Minibinder design against a PKD domain-containing protein from Actinomycetes bacterium

The binder covers a strand near the C-terminal end of this PKD domain-containing protein and a neighboring surface rich in aromatic side chains and prolines. The starting design, a 71-residue minibinder, pairs its first strand with that target strand and rests loops and its second helix on the surface alongside. All structures and binding effects described here come from calculation, not from experiment.

Target sequence: MMRGYHCSAETTFDYHLRIAWQQMPIAPHTITLQPDTGWVFANVPTIAMVDREPRQLPTTILGRAVLIRANPGAMTWTWGDGTTTITYDRGNPYPNQTLTHTYAYSEGDVVITLTSTWSGEYSLDGGTTWRPAPGTARTDSTPIPLTVYNPHTHIAACDTNGNCRS

Starting binder sequence: MRYALYLPIPGFEPDDDDDEILVAFYDEDTGEVVLAGDEEPVDVDELISAGFPPEQIKYTALTLMKQALSQ

Co-folded model of the target and the binder:
Amino acid sequence: MMRGYHCSAETTFDYHLRIAWQQMPIAPHTITLQPDTGWVFANVPTIAMVDREPRQLPTTILGRAVLIRANPGAMTWTWGDGTTTITYDRGNPYPNQTLTHTYAYSEGDVVITLTSTWSGEYSLDGGTTWRPAPGTARTDSTPIPLTVYNPHTHIAACDTNGNCRS
Amino acid sequence: MRYALYLPIPGFEPDDDDDEILVAFYDEDTGEVVLAGDEEPVDVDELISAGFPPEQIKYTALTLMKQALSQ
Repeated sequence: MMRGYHCSAETTFDYHLRIAWQQMPIAPHTITLQPDTGWVFANVPTIAMVDREPRQLPTTILGRAVLIRANPGAMTWTWGDGTTTITYDRGNPYPNQTLTHTYAYSEGDVVITLTSTWSGEYSLDGGTTWRPAPGTARTDSTPIPLTVYNPHTHIAACDTNGNCRS
Repeated sequence: MRYALYLPIPGFEPDDDDDEILVAFYDEDTGEVVLAGDEEPVDVDELISAGFPPEQIKYTALTLMKQALSQ
């Protein structure tokens, strides 16, 4: 079989690199809520946050060592009540929370979803220099079921000895 | 005046006649909130163990007490 110009080794490498990036297993963001109880109260802000570290994959393409890196991009939250947040903010825990959602729905079940984008890079020299990989990747985090309760507050007056009556 | 706040906790053991636990005390005269576990050995530690941070419990308690007392 005769090889023409179109079958160069560099063209073959570029093809396999693009496929490797497209097929890279990217661990989705891990969602953390506060409180992390499976339920929240309506009208009290729910705090959300994620890890944002790049993902890296050492691999071999046509006998060459290649590092592929996925860099986090935009995150699209759906809160399960018909609202959506698009942000780059990873969030922070209480008391410095930056990413919150307050449910006005008094009781019911929602599912929080998170779709994230990633941009790709690759290195042929052990991570010293990086080149862009074309296209973006998407991940879907494990959906978080969440029950929203109306806080049915019960308060009791207490005497000076700490005895309280309902 | 001092008030005790009880919250209904979904999934808490059903053998209690009330599905509520004592979570906090509020002193109306000082405006301070103290977690119940800091003063008495009570079930607030279950909220903390389930991932409800103590300071967020205090903030939640203050929010709910202000709503209830303003009625």

Each variant is made from the template, the best design up to that point, and is compared with it.

Variant 1. Pro8Phe changes a binder strand residue lying against target His152, and Phe52Leu a loop residue touching target Pro35 and Trp39. Predicted binding goes up sharply, and both changes enter the template. Leu52 keeps the same partners, while Phe8 adds a backbone hydrogen bond to His152. Binder Ile9 and Pro10 leave Trp39, with Ile9 gaining target Tyr149 and Pro151, and Pro10 trading Tyr149 for His152. Proline has no backbone NH, so replacing it plausibly extends the strand pairing, though the two changes cannot be credited separately.

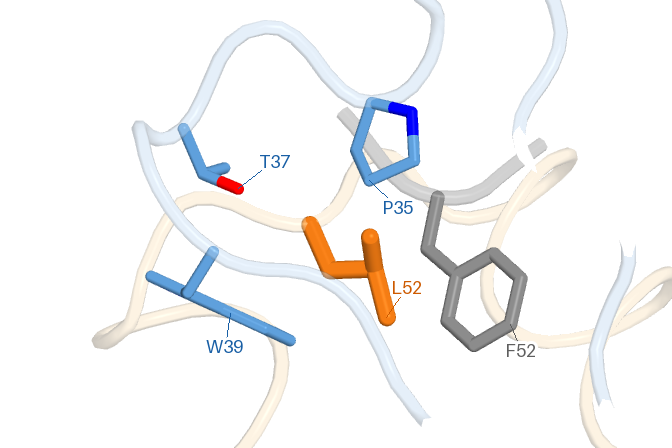
Phe52Leu beside target Pro35, Thr37 and Trp39, with the old side chain in gray, the new one in orange and target residues in blue. In every panel, a dashed line is a polar contact in that particular model; the discussion ignores those that don't recur across predictions.

Variant 2. Glu20Tyr replaces a binder loop residue that touches and hydrogen bonds to target His154. Our calculations indicate that it is roughly neutral toward complex formation, and the template stays. Tyrosine keeps the contact without the hydrogen bond, which is either dispensable or offset by the ring's packing.

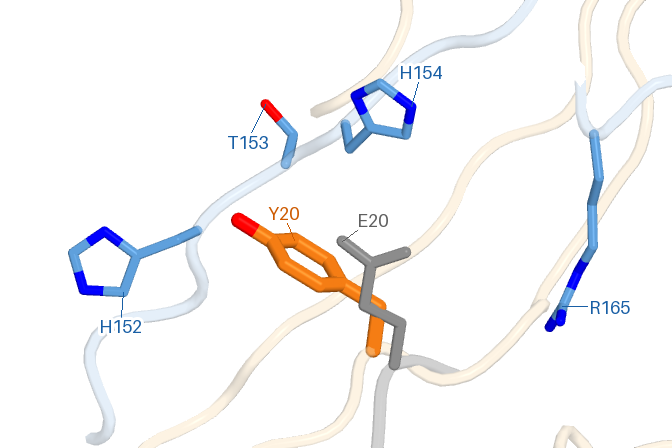
Glu20Tyr with target His152, Thr153, His154 and Arg165.

Variant 3. Arg2Tyr alters a binder strand residue whose backbone pairs with target Cys158, and Ala68Val a second-helix residue against target Ile155. Against the template, this variant loses on predicted affinity and is dropped. Both positions keep their contacts, but binder Phe25 loses target Cys164. The contacts do not show which change is responsible.

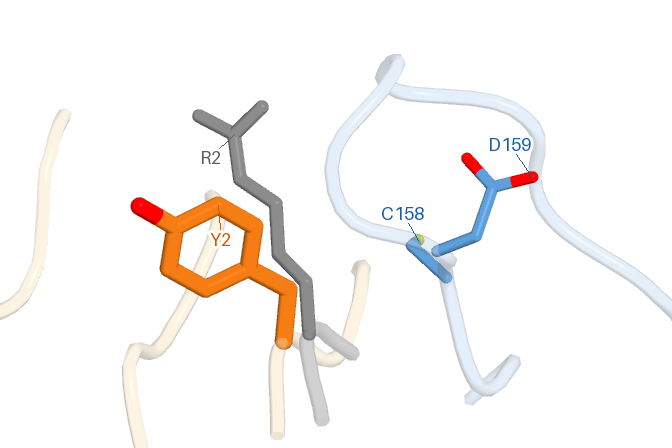
Arg2Tyr with target Cys158 and Asp159.

Variant 4. Ala50Met changes a residue in the binder's first helix that touches target Trp39. Gln56Ile changes one in the second helix that only grazes target Gln34, Pro35, Ile47 and Tyr94. The pair is expected to leave the binder about as able to bind as before, and is not adopted. Met50 adds a backbone hydrogen bond to Trp39, Ile56 settles against Gln34, Pro35 and Tyr94, and binder Thr60 gains target Val44. The added contacts bring no net benefit, perhaps because the changes offset each other.

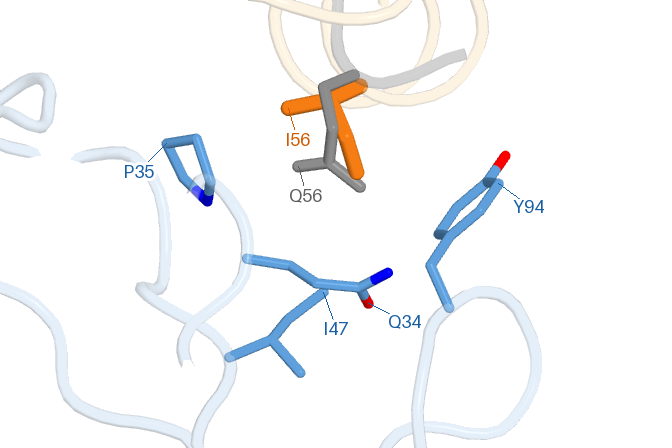
Gln56Ile with target Gln34, Pro35, Ile47 and Tyr94.

Variant 5. Glu20Arg reverses the charge of the binder residue hydrogen bonded to target His154. The computed result is a setback, so Glu20 stays. Arginine touches His154 without the bond, and binder Ile9 loses target Phe41 and Tyr149. Since tyrosine also gives up the bond at no apparent cost, the likelier problem is a positive charge near target Arg165.

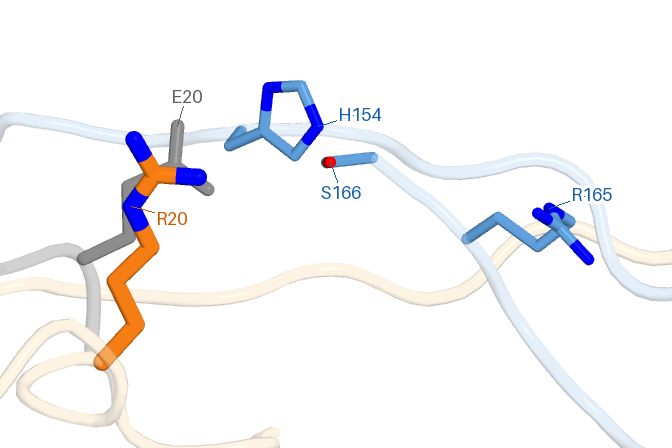
Glu20Arg with target His154, Arg165 and Ser166.

Variant 6. Leu7Phe enlarges a binder strand residue resting on target Thr153. The change would seem to leave predicted affinity much lower, and it is discarded. Phe7 still touches Thr153, but binder Ala50 loses target Trp39. The rigid ring may be too bulky here and disturb the fit nearby.

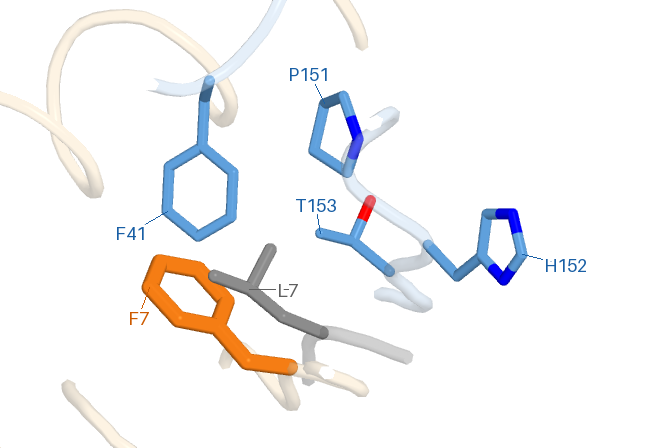
Leu7Phe with target Phe41, Pro151, His152 and Thr153.

Variant 7. Pro10Thr changes the binder loop residue that lies against target His152. Modelled binding goes down steeply, and the template keeps its proline. Threonine loses His152 and only brushes target Tyr149 and Asn150. Proline's ring probably supplies both a packing surface and a fixed turn in the backbone.

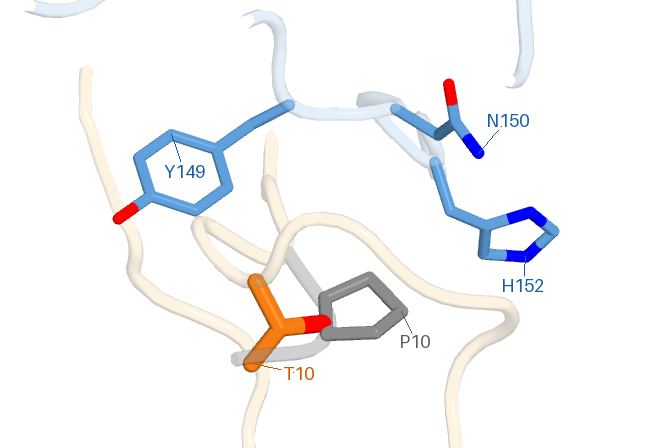
Pro10Thr with target Tyr149, Asn150 and His152.

Variant 8. Phe12Pro replaces a binder loop residue touching target Trp39, Phe41 and Tyr149. Our calculations indicate that this strongly disfavors complex formation, and it is set aside. Pro12 makes no lasting contact, binder Ile9 loses Tyr149 and target Pro151, and binder Pro10 moves from target His152 to Tyr149. The phenyl ring likely anchors the loop among the target's aromatic residues.

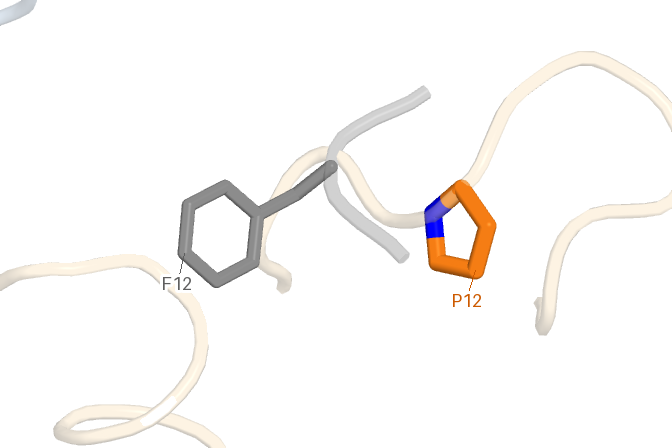
Phe12Pro, with the old binder laid onto the new pose and no target residue close enough to draw.

Variant 9. Leu5Arg changes a binder strand residue against target Thr153 and Ile155, and Ala50Thr changes the helix residue at target Trp39. The variant loses heavily to the template on predicted affinity and goes no further. The complex cannot be modelled reliably, so its contacts are unknown. Burying a charge beside Ile155 is a plausible cause, but Thr50 may contribute.

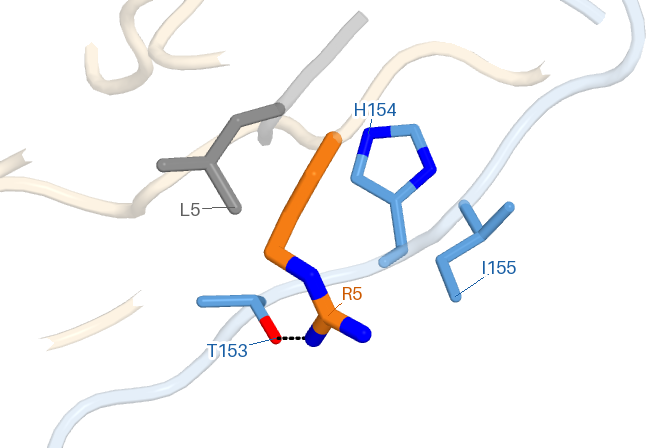
Leu5Arg with target Thr153, His154 and Ile155.

Variant 10. Ile9Val removes one carbon from a binder loop residue touching target Phe41, Tyr149 and Pro151. This is expected to leave the binder less able to bind, so Ile9 remains. Valine holds none of those contacts steadily, and binder Leu7, Pro10 and Phe12 change or lose partners. Isoleucine's extra reach appears to help seat the loop.

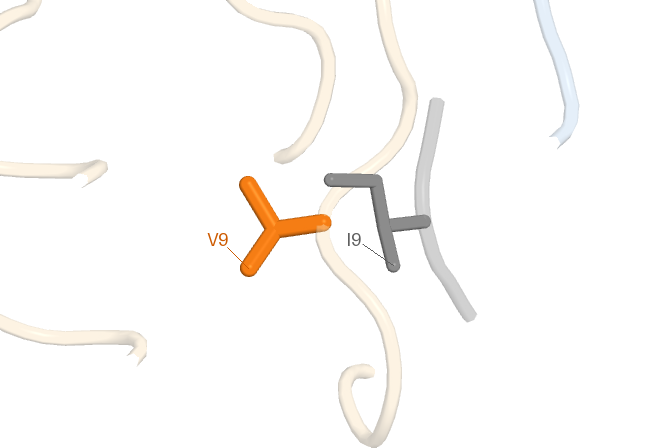
Ile9Val, with the old binder laid onto the new pose and no target residue close enough to draw.

Variant 11. Met1Ile changes the binder's first residue, which grazes target Ala157, and Gly11Leu a loop residue that grazes target Tyr149. In the prediction the pair is a major setback, and neither is kept. Ile1 stays marginal and Leu11 rests on Tyr149, but binder Ile9 loses Tyr149 and target Pro151, and binder Pro10 loses target His152. The nearby losses suggest that Leu11 distorts the loop, though it is not tested alone.

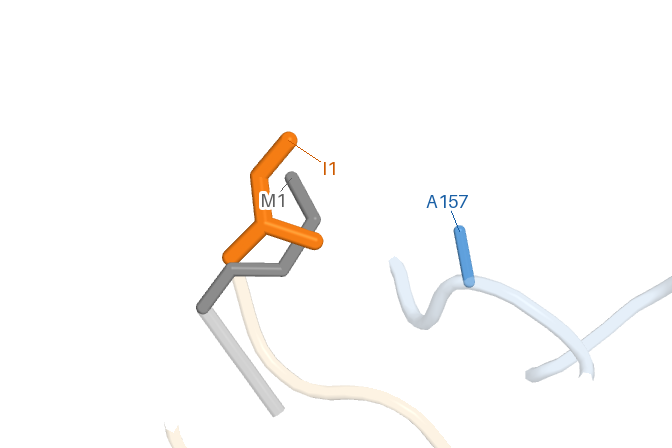
Met1Ile with target Ala157.

Variant 12. Phe8Leu changes the binder strand residue that meets target His152 through both packing and a backbone hydrogen bond. Predicted affinity comes out lower, and Phe8 stays. Leucine keeps both interactions, yet binder Leu7 loses target Thr153 and binder Ile9 loses target Phe41 and Tyr149. Beyond the backbone bond, a flat ring seems to suit the histidine better than an aliphatic side chain does.

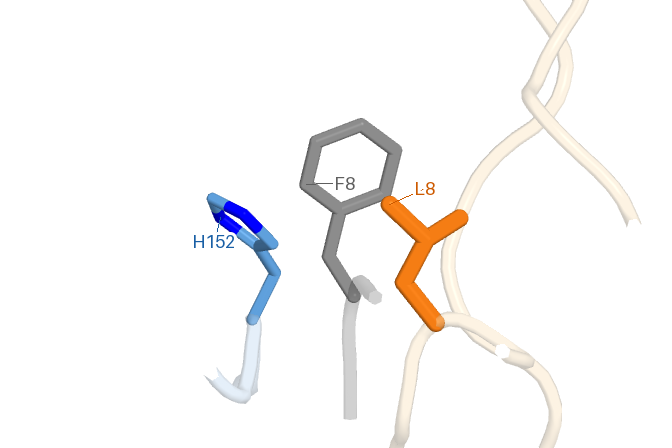
Phe8Leu with target His152.

Variant 13. Phe12Val shrinks the binder residue touching target Trp39, Phe41 and Tyr149, while Leu52Met changes the one on target Pro35 and Trp39. Computed binding goes down, and the template is unchanged. Val12 has no stable contact, Met52 touches only Trp39, and binder Ile9 loses Phe41 and Tyr149. Given the result with Pro12, the missing ring is the likelier cause.

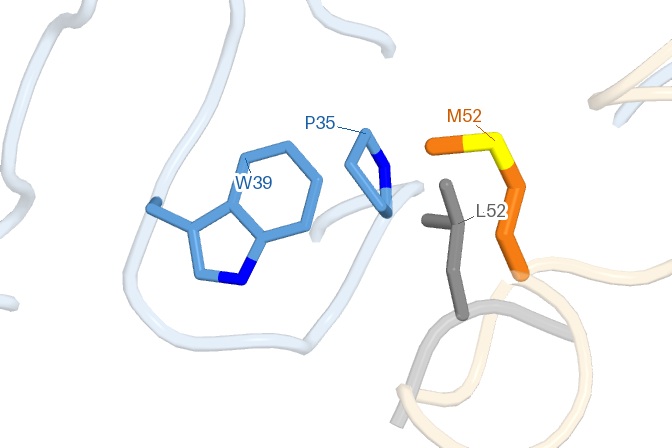
Leu52Met with target Pro35 and Trp39.

Variant 14. Gly11Ala adds a methyl group to the binder loop where it skims target Tyr149. Our calculations indicate that this strongly disfavors the complex, so glycine is retained. Ala11 makes no lasting contact, and binder Ile9 and Pro10 lose the same partners as with Leu11. The loop probably needs a backbone shape that only glycine adopts easily.

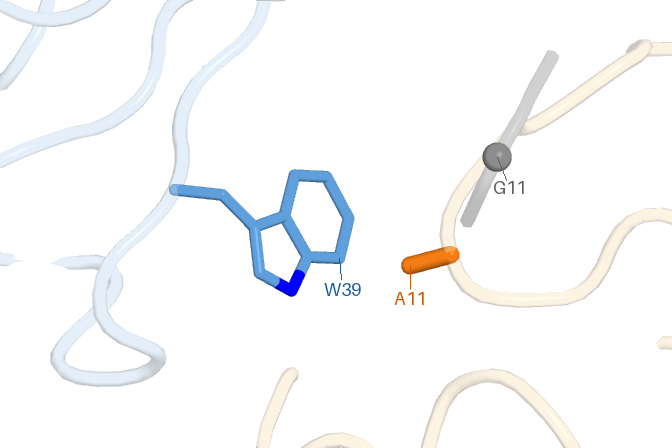
Gly11Ala near target Trp39, with the old binder laid onto the new pose.

Variant 15. Gln56Ile, this time alone, replaces the binder helix residue in light contact with target Gln34, Pro35, Ile47 and Tyr94. It wins on predicted affinity and joins the template. Ile56 sits against Gln34, Pro35 and Tyr94, and binder Thr60 gains target Val44. A branched hydrophobic side chain likely fits these rings better than a flexible amide, which suggests that Met50 cancels the benefit in variant 4.

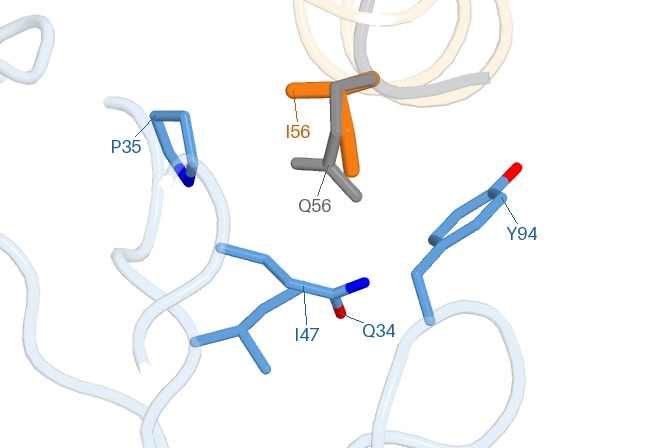
Gln56Ile with target Gln34, Pro35, Ile47 and Tyr94.

Variant 16. Glu20Tyr, at the binder's hydrogen bond to target His154, is combined with Pro53Lys, at a loop position with no stable target contact. The binder is expected to be about equally able to bind, and the template stays. Tyr20 again touches His154 without the bond, and Lys53 only brushes target Asp36, apparently too loosely for the opposite charges to help.

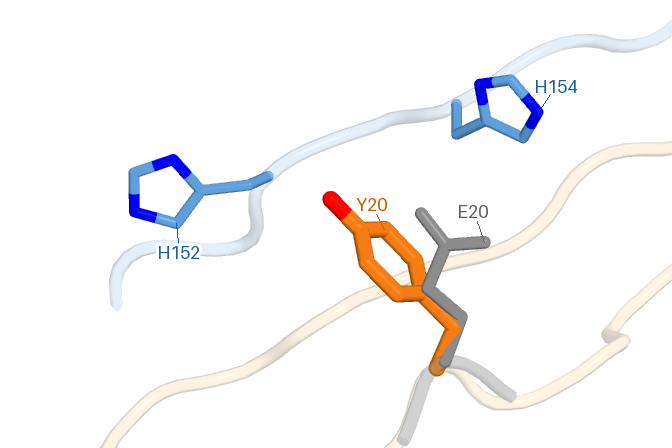
Glu20Tyr with target His152 and His154.

Variant 17. Glu55Met changes a residue of the binder's second helix that lies against target Tyr94. The prediction is a setback, and Glu55 is kept. Methionine touches the same tyrosine, so the contacts leave the loss unexplained.

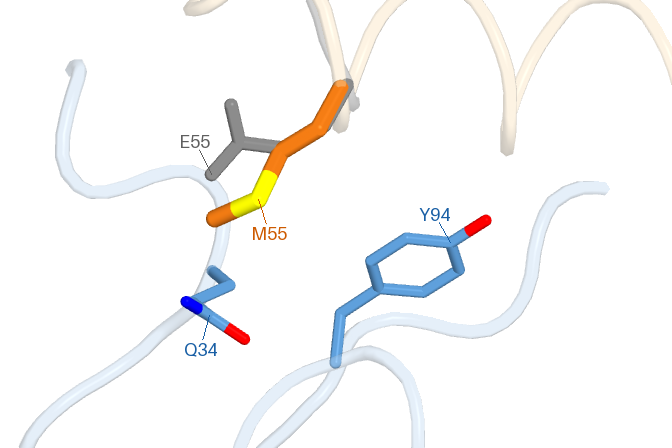
Glu55Met with target Gln34 and Tyr94.

Variant 18. Pro10Met replaces the binder proline on target His152, and Gln67Asp a helix residue hydrogen bonded to the backbone of target Asn43. Together they appear to leave modelled affinity far lower, and both are dropped. Met10 only grazes target Tyr149, and the shorter Asp67 loses the bond. Losing proline could be enough, as with Thr10, so the cost of Asp67 is uncertain.

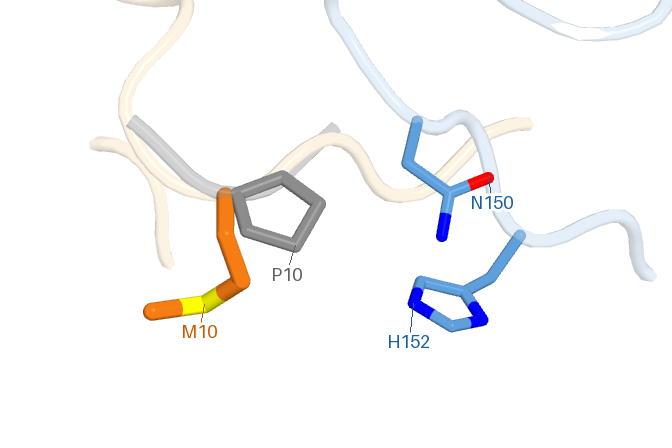
Pro10Met with target Asn150 and His152.

Variant 19. Leu52Met, now alone, changes the binder loop residue on target Pro35 and Trp39. Predicted binding goes up, and the change is carried forward. Met52 keeps both partners, so no new contact explains the gain, though its flexible, sulfur-containing chain may fit the tryptophan more closely. This also supports Val12 as the liability in variant 13.

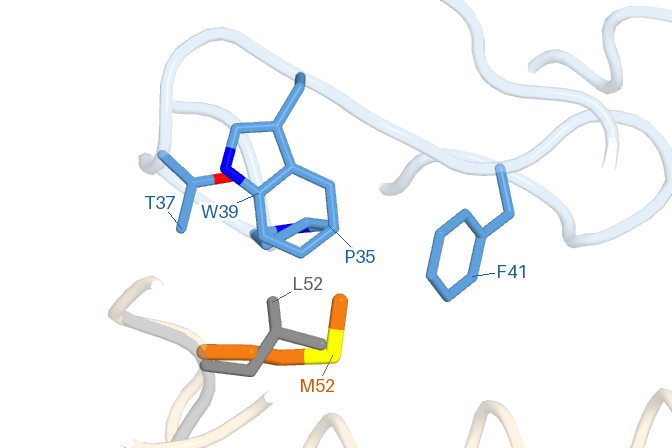
Leu52Met with target Pro35, Thr37, Trp39 and Phe41.

The best design overall is variant 19, carrying Pro8Phe, Phe52Met and Gln56Ile relative to the start. It is predicted to bind far better than the starting design, with a confidently modelled interface.

Final binder sequence: MRYALYLFIPGFEPDDDDDEILVAFYDEDTGEVVLAGDEEPVDVDELISAGMPPEIIKYTALTLMKQALSQ

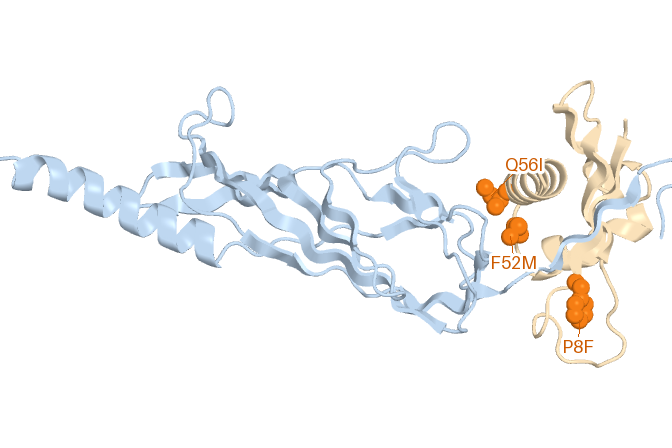
The final complex, with the target in pale blue, the binder in pale orange and side chains that differ from the start as orange spheres.

The predictions favor a binder strand whose positions 2, 4, 6 and 8 pair through the backbone with target Cys158, Ala156, His154 and His152. They favor an aromatic ring at binder position 8 and leucines at 5 and 7 beside target Thr153. The loop that follows tolerates none of the changes tried. It appears to need Ile9 against target Phe41, Tyr149 and Pro151, Pro10 on His152, a glycine at 11, and Phe12 against target Trp39 and Tyr149.

On the adjoining surface, the predictions favor hydrophobic side chains, with binder Met52 on target Pro35 and Trp39, and binder Ile56 among target Gln34, Pro35 and Tyr94. Hydrophobicity does not help everywhere, as glutamate is preferred to methionine at binder position 55, and position 20 accepts glutamate or tyrosine. The predictions advise against arginine at 20, a bulky ring at 7, any side chain at 11 and smaller residues at 9 or 12. On the weaker evidence of paired changes, they also discourage a charge at 5 and giving up the hydrogen bond from binder Gln67 to target Asn43.